A binder for the Antitoxin SocA-like Panacea domain-containing protein from Fusobacteriales faced a mixed chemical problem. The site was largely helical, and it placed aromatic and aliphatic side chains, which tend to favor burial, beside lysines and aspartates, which are costly to remove from water without a polar partner.

Target sequence: MYDVNKIADWFIWYNEYIRNFKDEDTDNISNMKLQKLLFYAQSAFLAIKGQPLFKNEILAWEHGPVIKEIYDKYKNKGNQGITEYNVDDIKDISKDDTNLLIDIYNLFAEYSAWGLRNLTHSETPWKSTKRNEVIKTDKMASTFKEKYLEA

Starting design, a 92-residue minibinder: MSELEELLERIIEKIKREAVGLGEFSEAAMFNLKTLMAKRKQDLESGAATEEEVIAKVREDLEILQEQVKDESEEARKLAKELMDMFEEYVG

Co-folded model of the target and the binder:
Amino acid sequence: MYDVNKIADWFIWYNEYIRNFKDEDTDNISNMKLQKLLFYAQSAFLAIKGQPLFKNEILAWEHGPVIKEIYDKYKNKGNQGITEYNVDDIKDISKDDTNLLIDIYNLFAEYSAWGLRNLTHSETPWKSTKRNEVIKTDKMASTFKEKYLEA
Amino acid sequence: MSELEELLERIIEKIKREAVGLGEFSEAAMFNLKTLMAKRKQDLESGAATEEEVIAKVREDLEILQEQVKDESEEARKLAKELMDMFEEYVG
Repeated sequence: MYDVNKIADWFIWYNEYIRNFKDEDTDNISNMKLQKLLFYAQSAFLAIKGQPLFKNEILAWEHGPVIKEIYDKYKNKGNQGITEYNVDDIKDISKDDTNLLIDIYNLFAEYSAWGLRNLTHSETPWKSTKRNEVIKTDKMASTFKEKYLEA
Repeated sequence: MSELEELLERIIEKIKREAVGLGEFSEAAMFNLKTLMAKRKQDLESGAATEEEVIAKVREDLEILQEQVKDESEEARKLAKELMDMFEEYVG
């Protein structure tokens, strides 16, 4: 398990790497998009590795799944892109975990933040959870497995 | 500009030239190292870190890279080795 800030910084760094060296049309990651990427990363780790990526609970807010600590950190950005990260935080992620994070980025980062919001609203984890309550990890794992791992 | 700063710039430029196309994980690992080298260079230039501190961090970063790519392609392993050799030639 990792501090959620390491995972957030990894997504921000990876998006900047993609934007600067692979696809210049890539947008900066907004707070809303970052929340959704973290939600899907946690869901994938629960489904594939049988354990959480980070310890933080994910809440069912009006605009989708949210990790409060990360929301509070970036709430002053509004819907602006996030480009700042701590470089030394991202180097201690294992190779196997990094490969899974790359897969999650590739699958979901091409969606707009609004597209991901709509996607999470259509899925059982958010739909079955009362607003402002904790999304249950067993629903995150089972939905991810059914929808994204079963072809 | 110090010899260490020049070394770090040469490492950065070599990654930019040679890391594209190594495979998704290997390329990401090389560009992660590039990001670290740029940070080390900035810390040295601004006085935020001493030469000794930078040397220690660069060695650790390069050792981690070699471990990360040990099971990757021959091209990725060769690049990681070349980067370490450049550093070792500088430090003696």

Binding was never measured, and all structures and outcomes described here were computed predictions. Each variant was made from the best design so far, termed the baseline, and compared with it. All replacements were in the binder.

## Variant 1: T35A

T35, in binder helix 2, hydrogen-bonded to target W13 and lay against W13, Y85 and V87. By the model's reckoning, the T35A variant was about as good a binder as the starting design, which remained the baseline. Alanine touched only target V87, while binder L36 gained contact with target D88 and binder K39 formed a salt bridge to it. These gains may have offset the loss of the threonine's interactions.

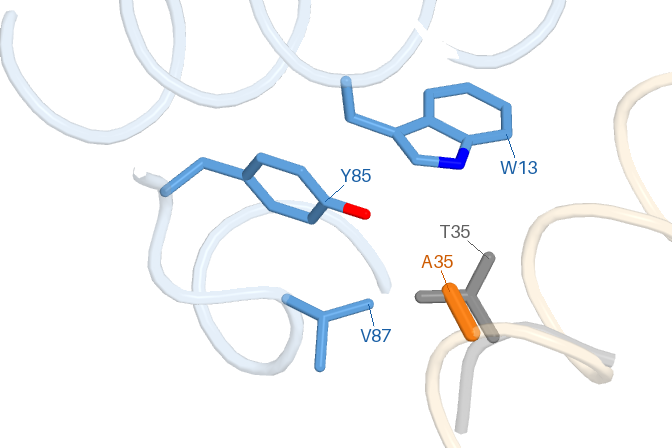
T35A beside target W13, Y85 and V87, with the old side chain in gray, the new one in orange and target residues in blue. The close-ups each come from a single predicted structure, whose polar contacts are dashed; only those that persist from model to model count as bonds in the text.

## Variant 2: K34L

K34, also in helix 2, rested against target F21. Predicted binding strength for the K34L variant was higher than for the baseline, and the replacement was carried forward. Leucine kept the F21 contact, probably suiting the ring better because it offered hydrocarbon without a charge.

Elsewhere, binder K39 paired with target D88, binder I64 met target K91, and binder D61 approached the like-charged D88. Binder E27 and N32 lost their packing against target Y17 and I90, respectively.

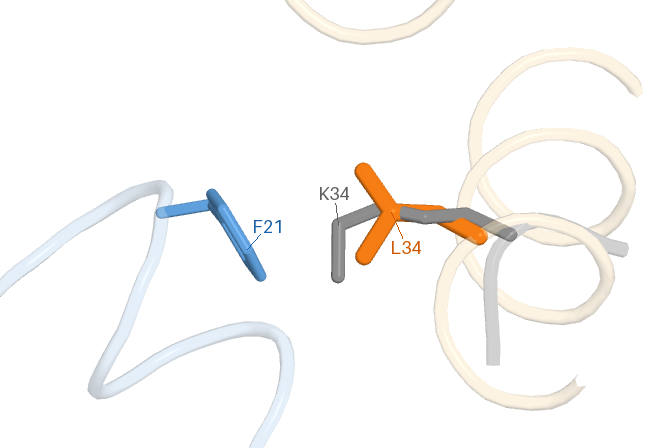
The K34L replacement with target F21.

## Variant 3: L36M

L36 in helix 2 lay against target V87 and K91. In simulations of the complex, the L36M variant bound far less favorably than the baseline and was discarded. Methionine retained only V87. Binder A28 gained contact with target Y14, but binder T35 lost its hydrogen bond to target W13 and its packing with W13 and Y85. The branched leucine may have seated this part of the helix better than the more flexible methionine.

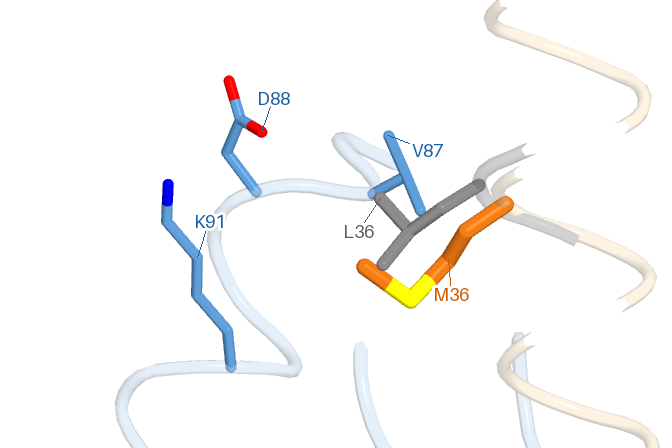
The L36M replacement with target V87, D88 and K91.

## Variant 4: E27S

E27 in helix 2 made a hydrogen bond to target Y17 and a salt bridge to target K22. With E27S, predicted binding became much worse, so glutamate stayed. The binder could no longer be placed reliably on the target. Serine, being short and neutral, presumably could not stand in for the carboxylate.

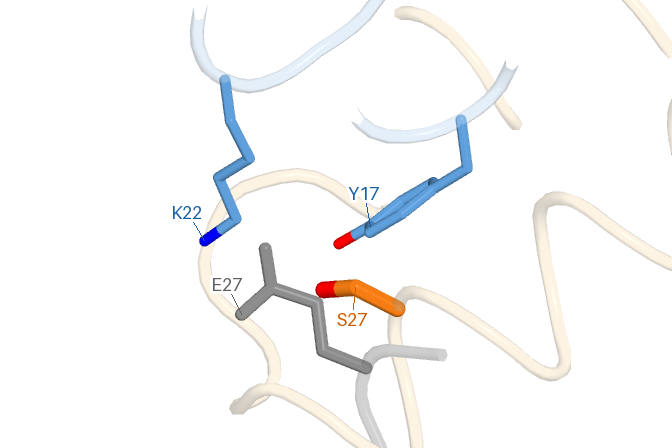
The E27S replacement with target Y17 and K22.

## Variant 5: R40Y

R40 in helix 2 formed a salt bridge with target D88 while lying near the like-charged target K91. As a result of R40Y, predicted affinity decreased sharply, and the baseline stood. Tyrosine found no stable partner, and the binder shifted. Binder F25 and A28 met target W13 and binder E27 regained packing with target Y17, whereas binder K16 left target F21 and binder E24 left target D103 and N106. The arginine's charge pair may have helped to fix the binding orientation.

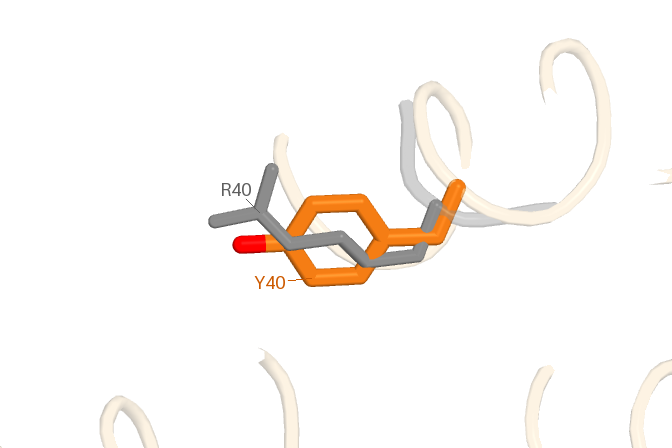
The R40Y replacement, with the old binder overlaid on the new pose and no target residue near enough to be drawn.

## Variant 6: R40L

R40L exchanged the same arginine, the partner of target D88, for an aliphatic residue. By the model's reckoning, this variant was a much weaker binder than the baseline, and it was not kept. Leucine made no lasting target contact. Binder K39 lost its salt bridge to D88, binder D61 moved away from D88, and binder I64 lost target K91. Together with the tyrosine result, this suggested that attraction to D88 outweighed any repulsion between R40 and K91.

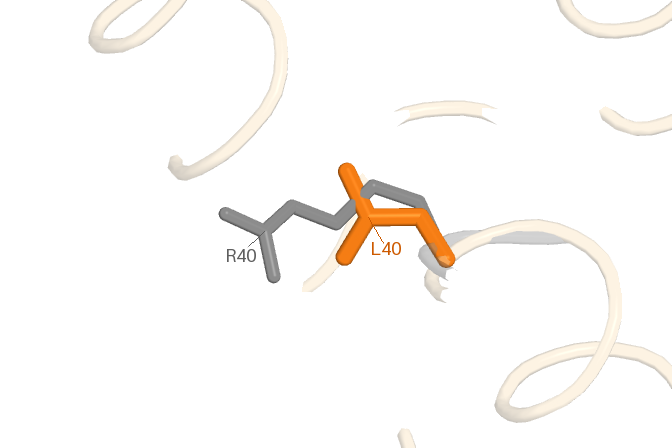
The R40L replacement, with the old binder superposed on the new pose and no target residue within drawing range.

## Variant 7: D61I

D61 in helix 3 formed a salt bridge with target K91 and sat near the negatively charged target D88. Computed binding strength for the D61I variant was far lower than for the baseline, so aspartate was retained. Isoleucine did not engage the target consistently, binder K39 lost its bridge to D88, and binder R40 was no longer near K91. Relieving like-charge neighbors apparently did not repay the lost salt bridges.

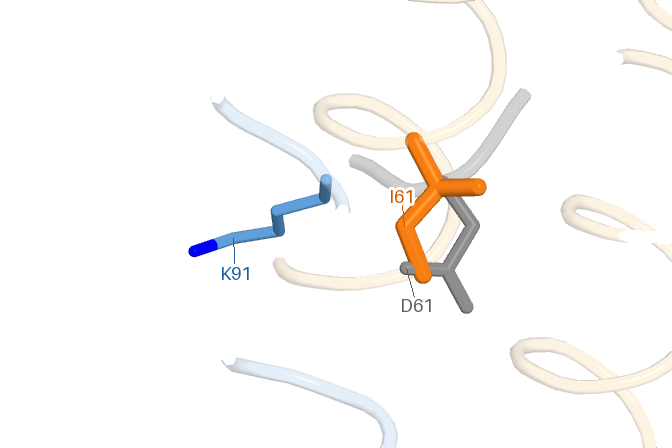
The D61I replacement with target K91.

## Variant 8: K16M

K16 in helix 1 leaned against target F21. In simulations, the K16M variant bound much less favorably than the baseline and was set aside. No dependable binding geometry emerged. The original contact did not explain this result, since methionine can also lie against an aromatic ring.

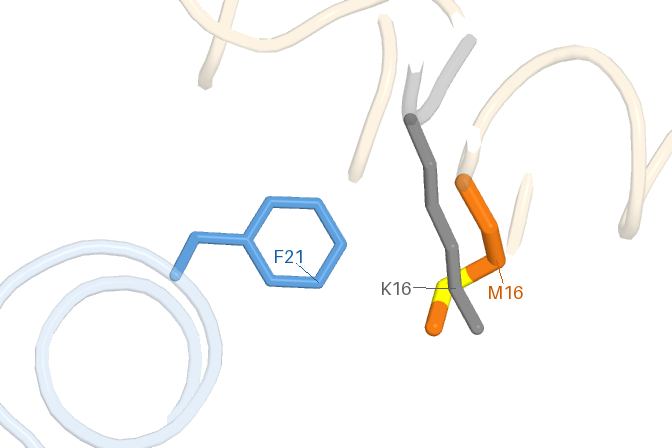
The K16M replacement with target F21.

## Variant 9: E72H

E72, in a binder loop, formed a salt bridge with target K95. When it came to E72H, modelled binding got much worse, leaving the baseline unchanged. The variant's position on the target was uncertain. Histidine is mostly uncharged at neutral pH and probably could not replace the attraction to lysine.

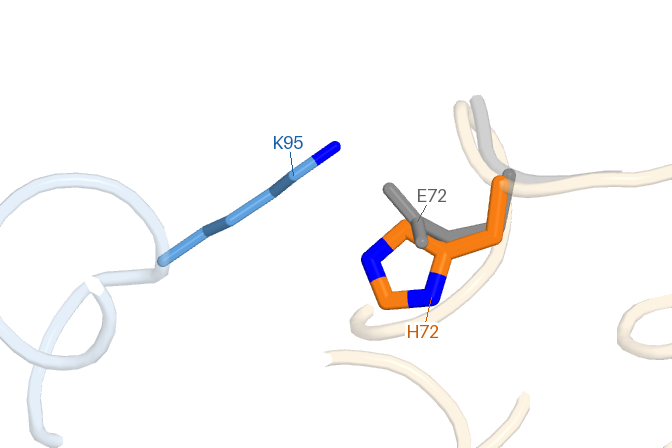
The E72H replacement with target K95, the variant overlaid on the earlier design's pose.

## Variant 10: I64N

I64 in helix 3 touched target K91. As a result of I64N, predicted affinity fell steeply, and isoleucine stayed. The model did not settle on a trustworthy complex. A polar amide was plausibly a poor substitute for a nonpolar side chain able to cover the lysine's hydrocarbon stem.

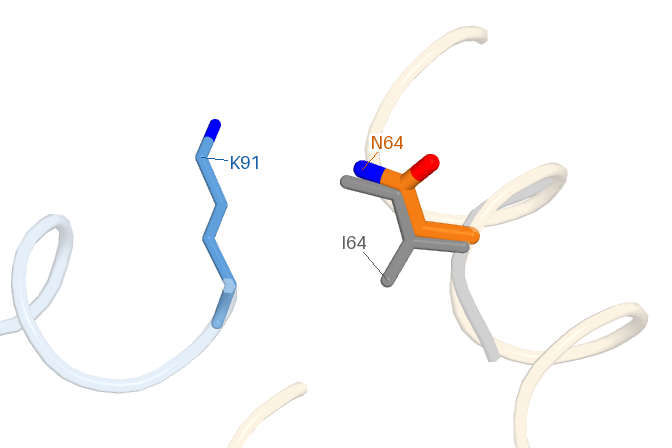
The I64N replacement with target K91.

## Variant 11: L34A

L34A shortened the leucine introduced earlier in helix 2, which contacted target F21. By the model's reckoning, the variant was a weaker binder than the baseline, and leucine was retained. Alanine had no persistent contact with the target, most likely because its methyl group could not reach the ring.

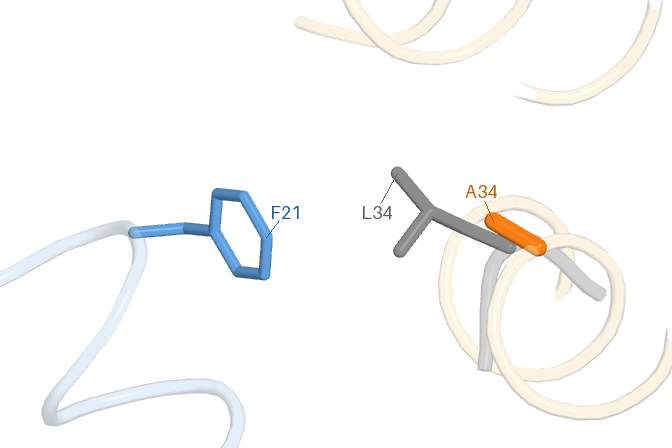
The L34A replacement with target F21.

## Variant 12: E72Q

E72Q converted the loop glutamate paired with target K95 into its amide counterpart. Predicted binding strength was far lower than for the baseline, and the variant was dropped. Its placement was too uncertain to assign contacts. Because glutamine nearly preserves glutamate's shape, this result and that for histidine pointed to a need for negative charge.

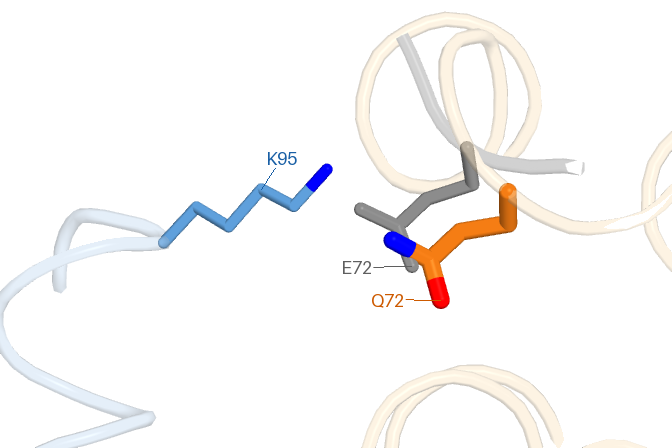
The E72Q replacement with target K95.

## Variant 13: E27V

E27V put a branched, nonpolar residue in place of the helix 2 glutamate that engaged target Y17 and K22. In simulations of the complex, the variant bound far less favorably than the baseline and was not adopted. It had no well-defined docking arrangement. Like serine, valine lacks both the reach and the charge of glutamate, so either loss could have been responsible.

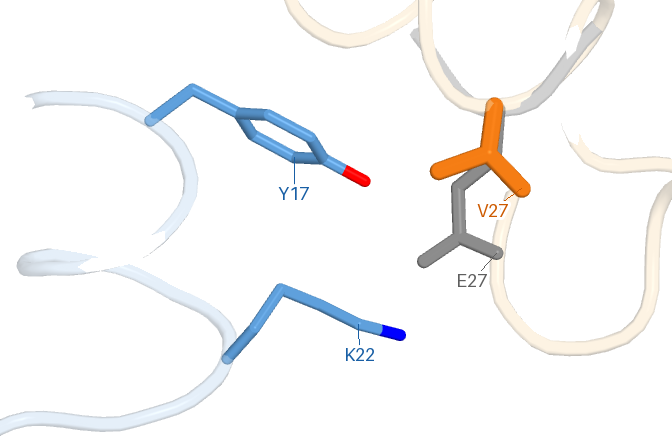
The E27V replacement with target Y17 and K22, the variant overlaid on the earlier design's pose.

## Variant 14: F25Y

F25 in helix 2 lay across target K95, T98 and N99. With F25Y, predicted binding improved, and this variant, which also carried K34L, became the baseline. Tyrosine touched the same residues, so the contacts alone did not explain the gain. Its hydroxyl may have suited these polar surroundings, although no new hydrogen bond was identified.

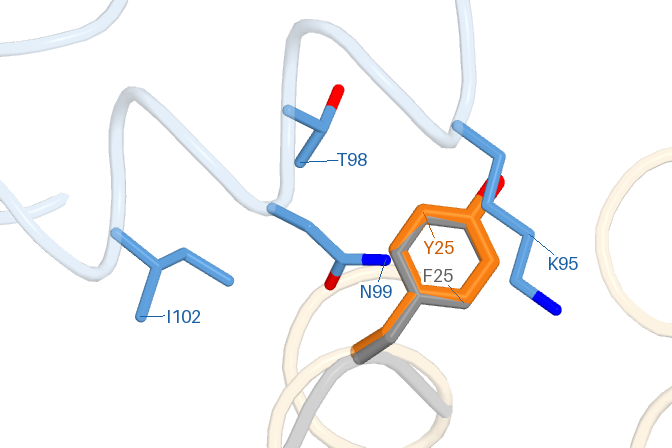
The F25Y replacement with target K95, T98, N99 and I102.

## Variant 15: N32L

N32 in helix 2 touched only target W13 in the baseline. As a result of N32L, predicted affinity increased, and the replacement was kept. Leucine maintained the W13 contact and also reached target I90 and K91. A nonpolar side chain probably matched the indole ring, the isoleucine and the lysine stem better than an amide of similar size.

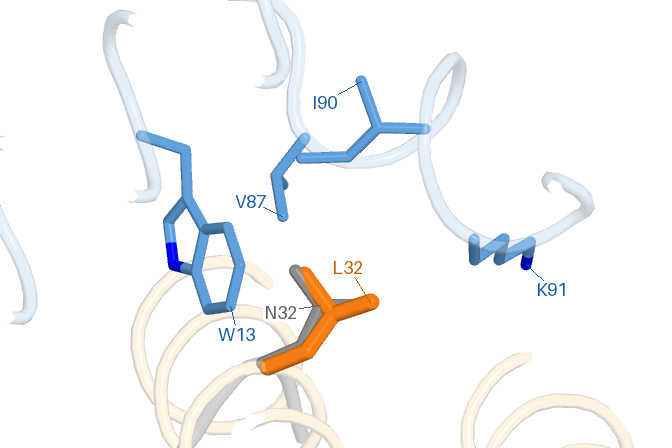
The N32L replacement with target W13, V87, I90 and K91.

## Final design and preferences of the site

The best design overall combined F25Y, N32L and K34L. It was predicted to bind far better than the starting design, and its interface was modelled with confidence.

Final sequence: MSELEELLERIIEKIKREAVGLGEYSEAAMFLLLTLMAKRKQDLESGAATEEEVIAKVREDLEILQEQVKDESEEARKLAKELMDMFEEYVG

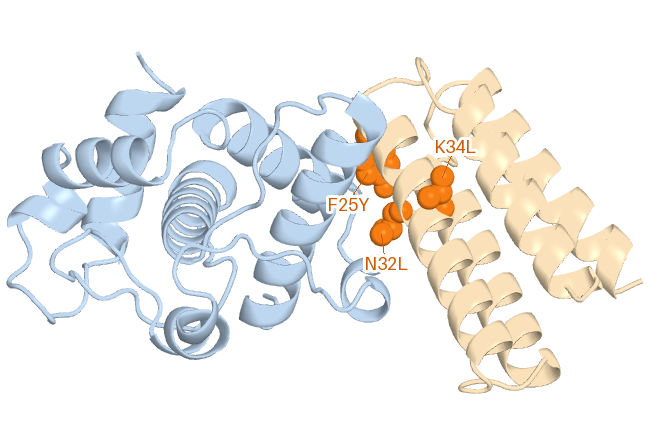
The whole final complex, with the target in pale blue, the binder in pale orange and side chains that differ from the start as orange spheres.

The predictions favored an interface carried by binder helix 2, with nonpolar side chains long enough to reach the target's aromatic rings. Leucine suited position 32, against target W13, I90 and K91, and position 34, against target F21. Leucine was also preferred to methionine at 36, by target V87, and tyrosine to phenylalanine at 25, by target K95, T98 and N99. Binder position 35 tolerated alanine without benefit, while other contacting residues, including E24, F31, K39 and E60, were not varied.

Around this core, the predictions favored complementary charges: binder E27 with target K22, binder R40 with target D88, binder D61 with target K91, and binder E72 with target K95. They also favored keeping binder I64 against target K91 and binder K16 against target F21. The changes to avoid, on this computed evidence, were neutralizing those charged residues, even where a like charge lay nearby, shortening L34, and making position 64 polar. Added hydrophobicity helped where it met a nonpolar target surface at positions 32 and 34, but K16M indicated that an aromatic neighbor alone was no guarantee.